Designing a minibinder against an XRE family transcriptional regulator

The target is an XRE family transcriptional regulator from Odoribacteraceae.

Target sequence: MKENEKKYFLYFFKNKAMKTQVELAIIKKVREYRLAAGMSQAQLSMEMNLDITFVGNVESAKCKDKYNFNHLNALAIIFNCKMKDFMPDENFPDDNSKYLKRDK

Starting binder: SLIVMSDSDAYIIFIEFDEEKGRFEIIAVAADLSEVNVAERAAKETGLEYKRDDRERDVIVYAKTESEVKRFMRVLKRLAEEHEEELSQ

Predicted complex (target, then binder):
């Protein structure tokens, strides 16, 4: 029997956020596939035909780099999986999204 | 069973529950090796089991309870803030 219920908890430092929760969730999924494939950040960047620092920047807290849709398509081909495999199972309502209408 | 995240300048933090081993994993992905050192110090201060990987610049901390996870995160936040203040001098 599992010891704990499924629980999600967020911990924030009071610092500037370079990435949203949804971006981090996708970055985590891609990182899992990269590690399972035994690939370094530089190797994956080169497989994507990008600067060797790109994946490292995406995976760094200090950089604003993130994967766009075309990157995810290329990554799915590289890892022989589907773009949807990088998507989180949940929405992140606490993301500070400018694309939601605010309550009055 | 999954996630989540820190919006720290120094770390991306993933927190997962490992159902096979019945424990939480706190994966602190640091921006550079000095922040890896700080995350390792935080793990040592809490006494929690951990693994360090310099190639990936991460520290994985193992916790049995949510209380232990919160304790590690508080220690890491304090040490990370101290480190950032030292760098700004």
């Amino acid at each position: 029997m599992k010891e704990n219920e499924k629980k999600y908890f967020l911990y924030f430092f009071k610092n500037k956020a370079m990435k949203t929760q949804v971006e981090l969730a996708i970055i985590k999924k891609v990182r899992e596939y990269r590690l399972a494939a035994g690939m370094s950040q530089a190797q994956l960047s080169m497989e994507m035909n990008l600067d060797i620092t790109f994946v490292g920047n995406v995976e760094s807290a200090k950089c604003k780099d993130k994967y766009n849709f075309n990157h995810l398509n290329a990554l799915a081909i590289i890892f022989n999986c589907k773009m949807k495999d990088f998507m989180p199972d949940e929405n992140f309502p606490d993301d500070n999204s400018k694309y939601l209408k605010r309550d009055k | 069973s999954l996630i989540v995240m820190s919006d720290s300048d120094a770390y991306i933090i993933f927190i997962e529950f490992d159902e096979e081993k019945g424990r939480f994993e706190i994966i602190a992905v640091a921006a550079d090796l000095s922040e890896v050192n700080v995350a390792e110090r935080a793990a040592k201060e809490t006494g929690l089991e951990y693994k360090r990987d310099d190639r990936e610049r991460d520290v994985i901390v193992y916790a049995k309870t949510e209380s232990e996870v919160k304790r590690f995160m508080r220690v890491l936040k304090r040490l990370a803030e101290e480190h950032e203040e030292e760098l700004s001098q």

All structures and binding outcomes here are computed, and none has been tested experimentally.

1. The first mutant carries Met5Tyr, Val29Leu and Arg57Lys. Binder Met5, on strand 1, rests against target Gln21, Leu24 and Phe92, while the other two residues only graze the target. The mutant is predicted to bind better and becomes the incumbent, the design that receives further edits. Tyr5 trades target Phe92 for Phe9, Leu29 settles against target Arg31 and Glu59, and Lys57 has no lasting partner. The larger side chains may fill gaps, though the pose also shifts.

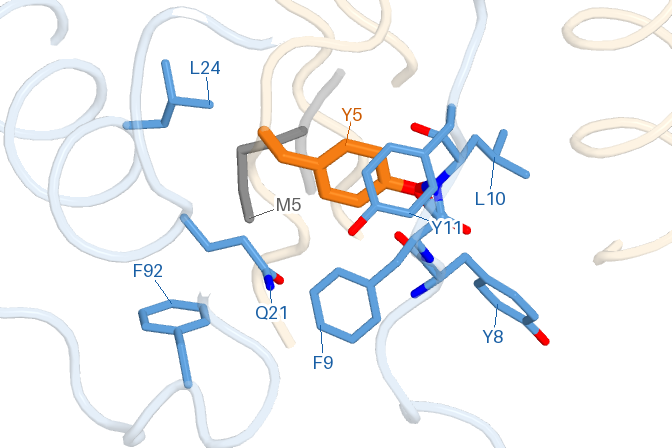
Met5Tyr near target Phe9, Gln21 and Leu24, with the old side chain gray, the new one orange and target residues blue. In every panel, a dashed line is a polar contact in that particular model; the text goes by what most predictions agree on, which may be fewer bonds.

2. Tyr5Gln, Leu29Val and Glu66Lys replace the new tyrosine and leucine, plus a helix 2 glutamate touching target Tyr8. This mutant underperforms in silico. In a shifted pose, Gln5 meets target Ala17 and Leu24, Val29 hardly reaches the target, and Lys66 disengages. Lost packing is a plausible cause.

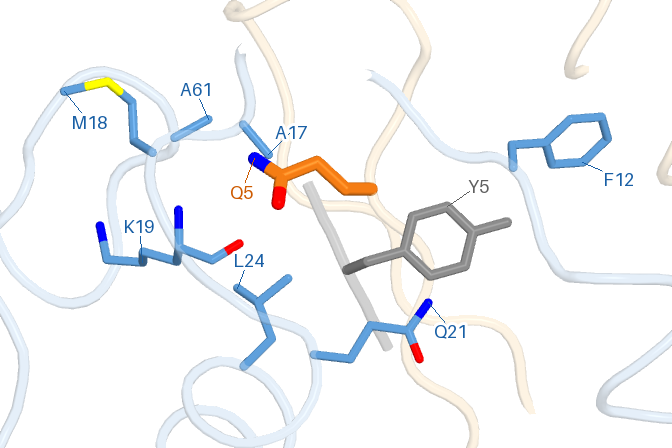
Tyr5Gln near target Ala17, Gln21 and Leu24.

3. Next come Phe14Leu, Glu35Leu and Glu56Arg. Phe14, on strand 2, lies against target Leu24 and Lys28. Glu35 forms a salt bridge with target Lys62, as loop residue Glu56 does with target Arg31 and Arg34. Predicted binding is far worse, and no reliable pose emerges. An arginine facing two target arginines should be repelled, but the other edits may also contribute.

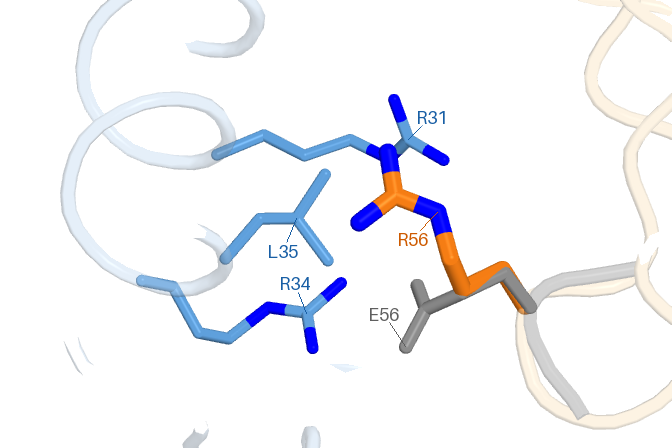
Glu56Arg near target Arg31, Arg34 and Leu35, with the mutant overlaid on the incumbent's pose.

4. Among Tyr11His, Ile12Lys and Glu19Leu, only the second alters a well-engaged residue: Ile12, on strand 2, contacts target Leu24, Glu59, Ser60 and Ala61. The edits are expected to reduce affinity greatly. The binder cannot be placed with confidence, perhaps because burying a charge in an isoleucine's site is costly.

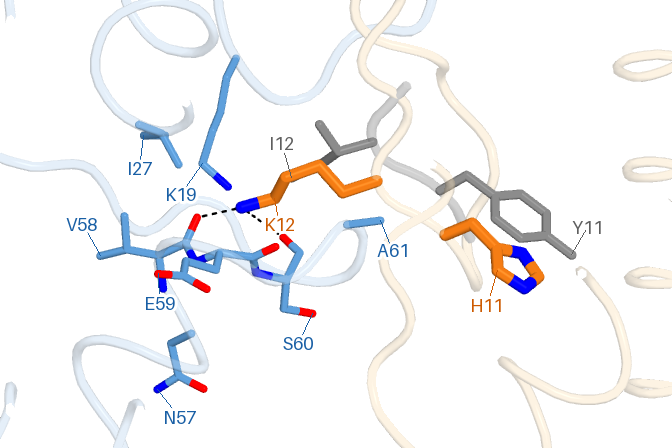
Ile12Lys and Tyr11His near target Glu59, Ser60 and Ala61.

5. Glu16Arg and Glu66Lys reverse two charges. Glu16 pairs with target Lys28, although target Glu32 is close by, and Glu66 touches target Tyr8. The mutant is expected to be a weaker binder. Neither new residue keeps a steady contact, suggesting that the lost interactions outweigh any relief from repulsion by target Glu32.

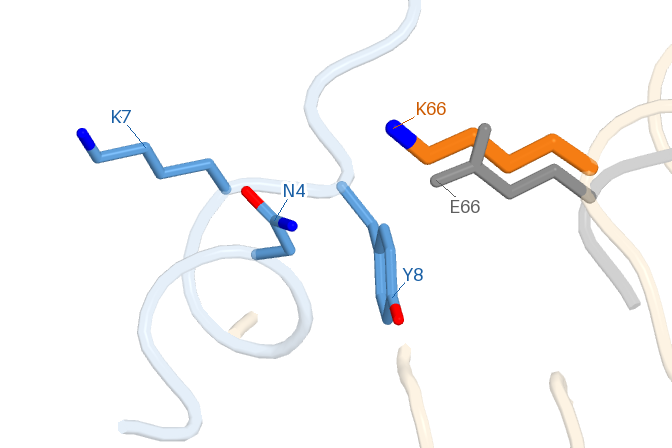
Glu66Lys near target Asn4, Lys7 and Tyr8.

6. This mutant combines Ile3Asp, Tyr5Ile and Glu16Tyr. Ile3 brushes target Tyr8 and Phe9, Tyr5 contacts target Phe9, Gln21 and Leu24, and Glu16 pairs with target Lys28. The combination is predicted to impair binding. The binder moves, leaving Asp3 grazing target Tyr11 and Ile5 unengaged. Tyr16 finds target Tyr8, apparently too little to replace the lost packing and salt bridge.

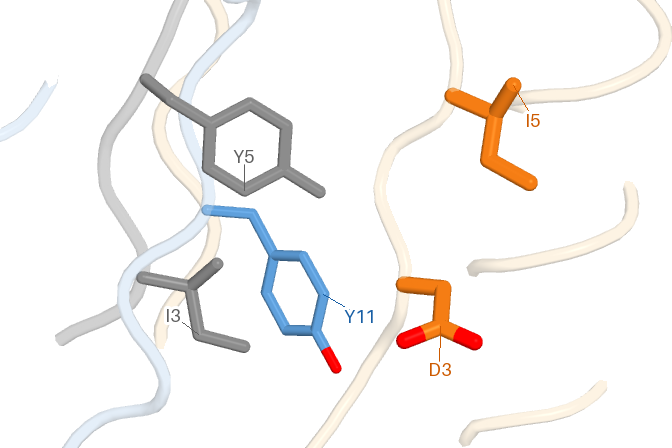
Tyr5Ile and Ile3Asp with target Tyr11, the old binder overlaid on the new pose.

7. Tyr5Met, Asp7Gln and Ser8Val alter the same tyrosine and the following loop, where Asp7 shares a backbone hydrogen bond with target Phe12 and Ser8 touches target Phe13. The mutant is predicted to bind worse. As the pose shifts, Met5 loses steady contact and both loop residues merely skim the target, so this segment probably loosens.

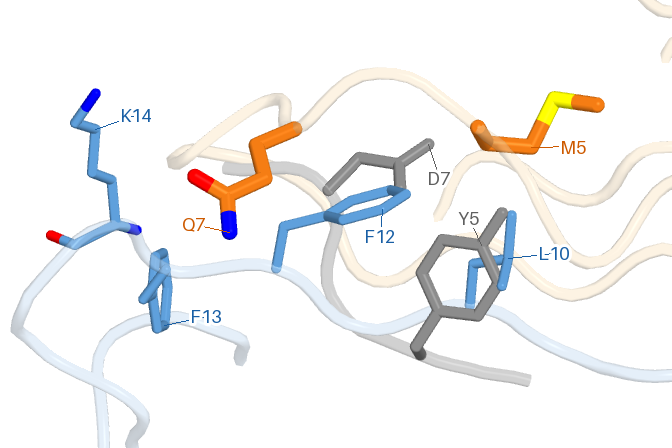
Tyr5Met and Asp7Gln near target Phe12 and Phe13, the old binder overlaid on the new pose.

8. Asp9His, Tyr11Gln and Glu19Tyr lie at the periphery. Asp9 grazes target Lys16, Ala61 and Lys62, Tyr11 grazes target Ala61, and Glu19 has no regular partner. Predicted binding is essentially unchanged, and the incumbent stays. The replacements engage just as little, which likely explains the tolerance.

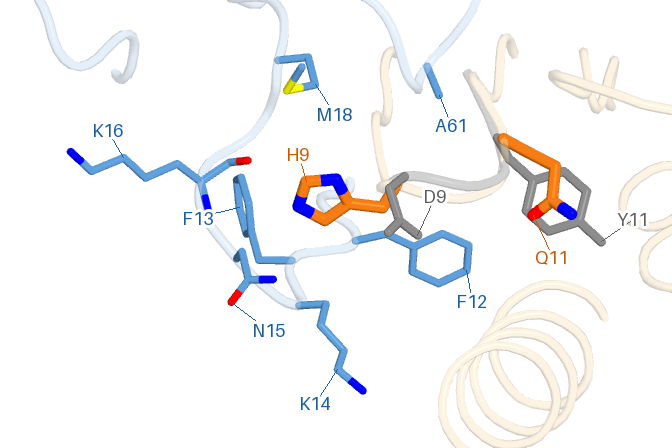
Asp9His and Tyr11Gln near target Asn15, Lys16 and Ala61.

9. Phe14Ile, Ile15Phe and Glu81Met follow. Phe14 spans target Leu24 and Lys28, Ile15 brushes target Leu10, and Glu81 is unengaged. The mutant underperforms badly in silico. Ile14 keeps only target Lys28, Phe15 grazes target Phe13, and binder Met73 and Lys77 leave target Phe12 as the pose moves. Isoleucine may lack the ring's reach.

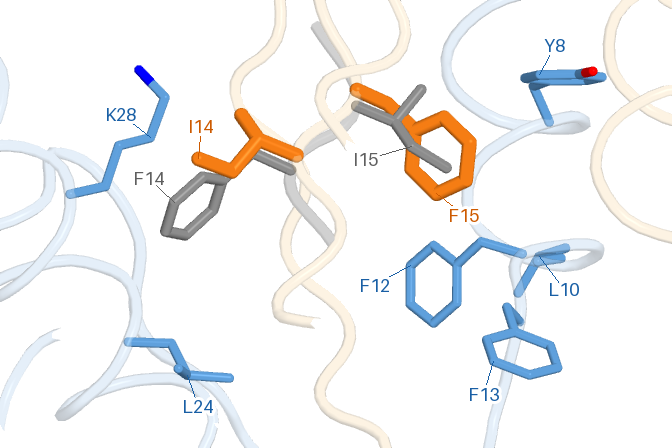
Phe14Ile and Ile15Phe near target Phe13, Leu24 and Lys28.

10. Val4Ile and Glu66Ser change a strand 1 valine that skims target Phe9 and the glutamate against target Tyr8. The pair is expected to enhance affinity and is carried forward. In a shifted pose, Ile4 nestles against target Leu24, Ala25 and Phe92 and makes a backbone hydrogen bond to target Gln21. Ser66 hydrogen-bonds to target Glu5, and binder Ser8 pairs backbones with target Lys16. Fuller hydrophobic packing and removing an acid near target Glu5 could both help.

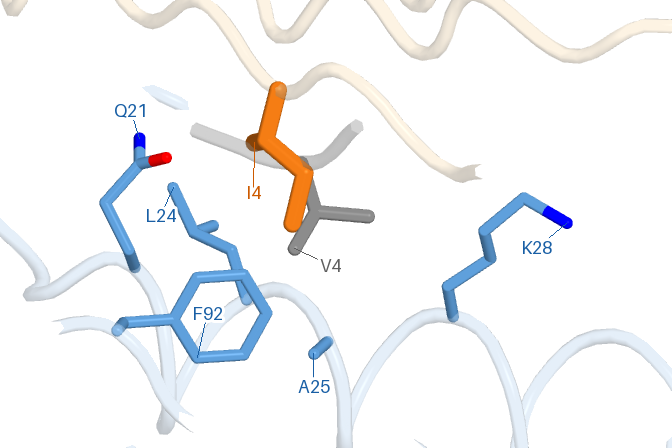
Val4Ile near target Gln21, Leu24, Ala25 and Phe92.

11. The next edits are Leu2Tyr, Tyr11Asn and Asp32Glu. Leu2, near the binder's N-terminus, lies on target Ala25 and Lys28, Tyr11 brushes target Ala61, and Asp32 pairs with target Lys62. A weaker binder is expected. Asn11 and Glu32 keep those contacts, but Tyr2 only grazes target Lys6, and binder Ile4 and Ser8 lose their backbone bonds to the target. Tyrosine may fit the leucine's site poorly.

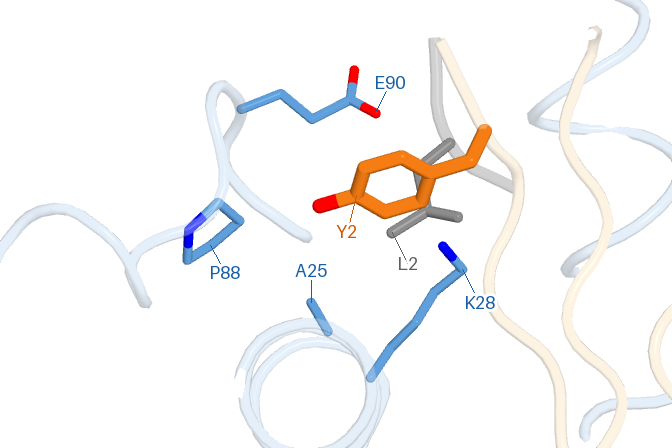
Leu2Tyr near target Ala25, Lys28 and Glu90.

12. Tyr5Trp, Phe24Val and Leu29His all fall on strands. Tyr5 now contacts target Phe9, Leu10, Phe12 and Phe13, Phe24 touches target Met1, and Leu29 meets target Arg31 and Glu59. The edits are predicted to impair binding severely. Without a trustworthy pose, contacts cannot explain why, though crowding by tryptophan or lost hydrophobic packing is conceivable.

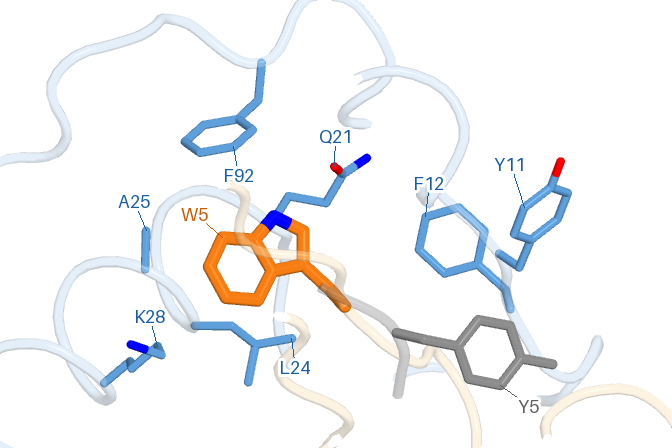
Tyr5Trp near target Phe12, Gln21 and Leu24.

13. Phe24Tyr accompanies Ser67Glu and Lys70Phe on helix 2. Phe24 touches target Met1, Ser67 has no steady partner, and Lys70 lies against target Glu5 and Phe9. This mutant outperforms the incumbent in silico and replaces it. Tyr24 adds a hydrogen bond to the backbone of target Met1, Phe70 joins target Tyr8, Phe9 and Phe13, and Glu67 stays free. Binder Ser6 also gains backbone hydrogen bonds with target Asn15 and Lys16. A ring plausibly suits the aromatic patch, though no edit is tested alone.

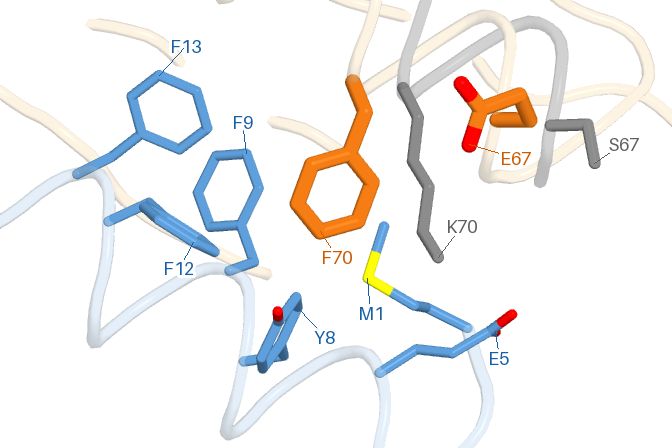
Lys70Phe and Ser67Glu near target Tyr8, Phe9 and Phe13.

14. Leu2Asn and Glu35Asp replace the leucine on target Ala25 and Lys28 and a helix 1 glutamate that now lacks a steady partner. Affinity is expected to fall. Asn2 only skims target Lys28 and Glu90, Asp35 is unengaged, and binder Phe14 loses target Leu24. Taken with Leu2Tyr, this suggests that the site prefers an aliphatic side chain.

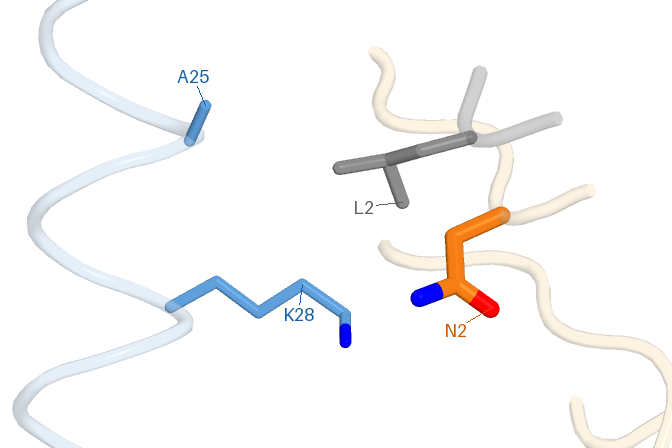
Leu2Asn near target Ala25 and Lys28.

15. Ile4Leu, Ser8Gly and Phe14Asn come together. Ile4 contacts target Gln21, Leu24, Ala25 and Phe92, Ser8 bonds to target Lys16, and Phe14 covers target Leu24 and Lys28. The mutant is predicted to bind much worse. Leu4 and Gly8 make only glancing contacts, and Asn14 retains just target Lys28. Poorer packing around target Leu24 and a more flexible loop are likely contributors.

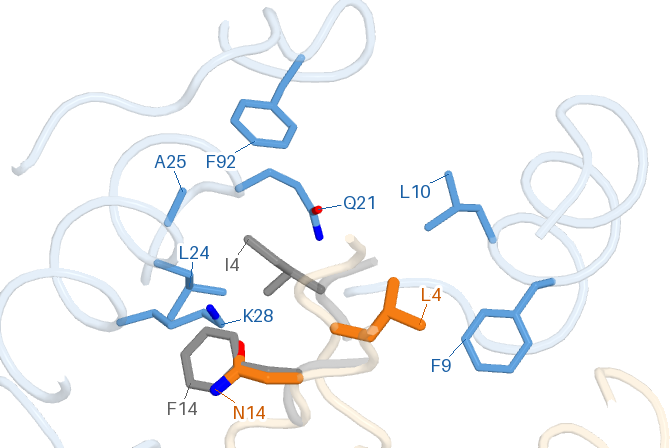
Ile4Leu and Phe14Asn near target Leu24, Lys28 and Phe92.

16. Tyr11Phe, Phe14Leu and Tyr24Phe alter three aromatics. Tyr11 grazes target Ala61, Phe14 spans target Leu24 and Lys28, and Tyr24 hydrogen-bonds to target Met1. The result is expected to be a far weaker binder. Phe11 remains peripheral, Phe24 keeps its packing without the hydrogen bond, and Leu14 loses target Leu24. Every mutant lacking Phe14 fares far worse in prediction, which implicates that ring, although other edits always accompany its loss.

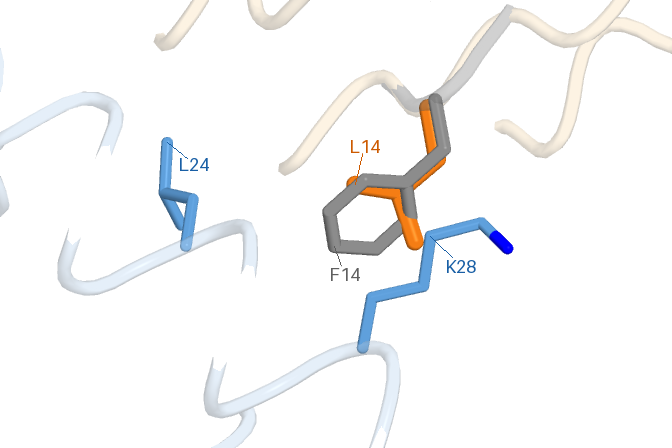
Phe14Leu near target Leu24 and Lys28.

The best design overall is mutant 13, which is predicted to bind far better than the start. It carries Val4Ile, Met5Tyr, Phe24Tyr, Val29Leu, Arg57Lys, Glu66Ser, Ser67Glu and Lys70Phe.

Final binder: SLIIYSDSDAYIIFIEFDEEKGRYEIIALAADLSEVNVAERAAKETGLEYKRDDREKDVIVYAKTSEEVFRFMRVLKRLAEEHEEELSQ

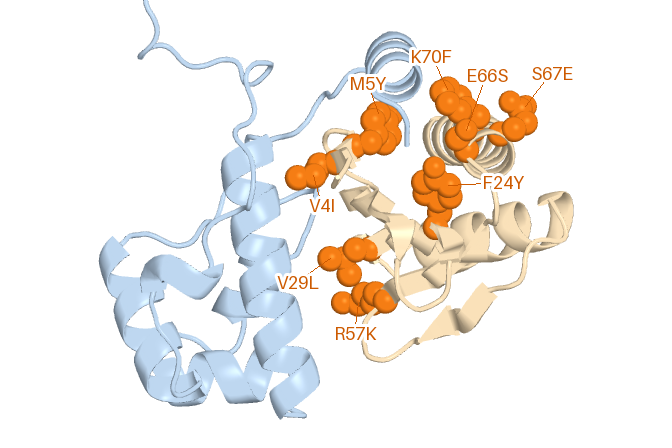
The final complex, with the target pale blue, the binder pale orange and side chains that differ from the start as orange spheres.

The predictions favor a binder that covers two patches. Around target Leu24, Ala25 and Lys28, they favor closely fitted hydrophobic side chains: binder Leu2, Ile4, Ile12 and especially Phe14. At the target's N-terminal end, they favor aromatics, with binder Tyr5 and Phe70 against target Phe13 and binder Tyr24 bonding to target Met1, plus a small polar Ser66 beside target Glu5. Backbone hydrogen bonds from binder positions 4, 6 and 8 support this packing.

Elsewhere, the favored design keeps Leu29 against target Arg31 and Glu59 and places acids opposite the target's positive charges: binder Glu16 with target Lys28, binder Asp32 with target Lys62, and binder Glu56 and Asp58 with target Arg31. Although edits are only ever tested in groups, the predictions argue against replacing Phe14 with a smaller side chain, exchanging Tyr5 or Leu2, and putting positive charge at binder positions 12, 16, 56 or 66.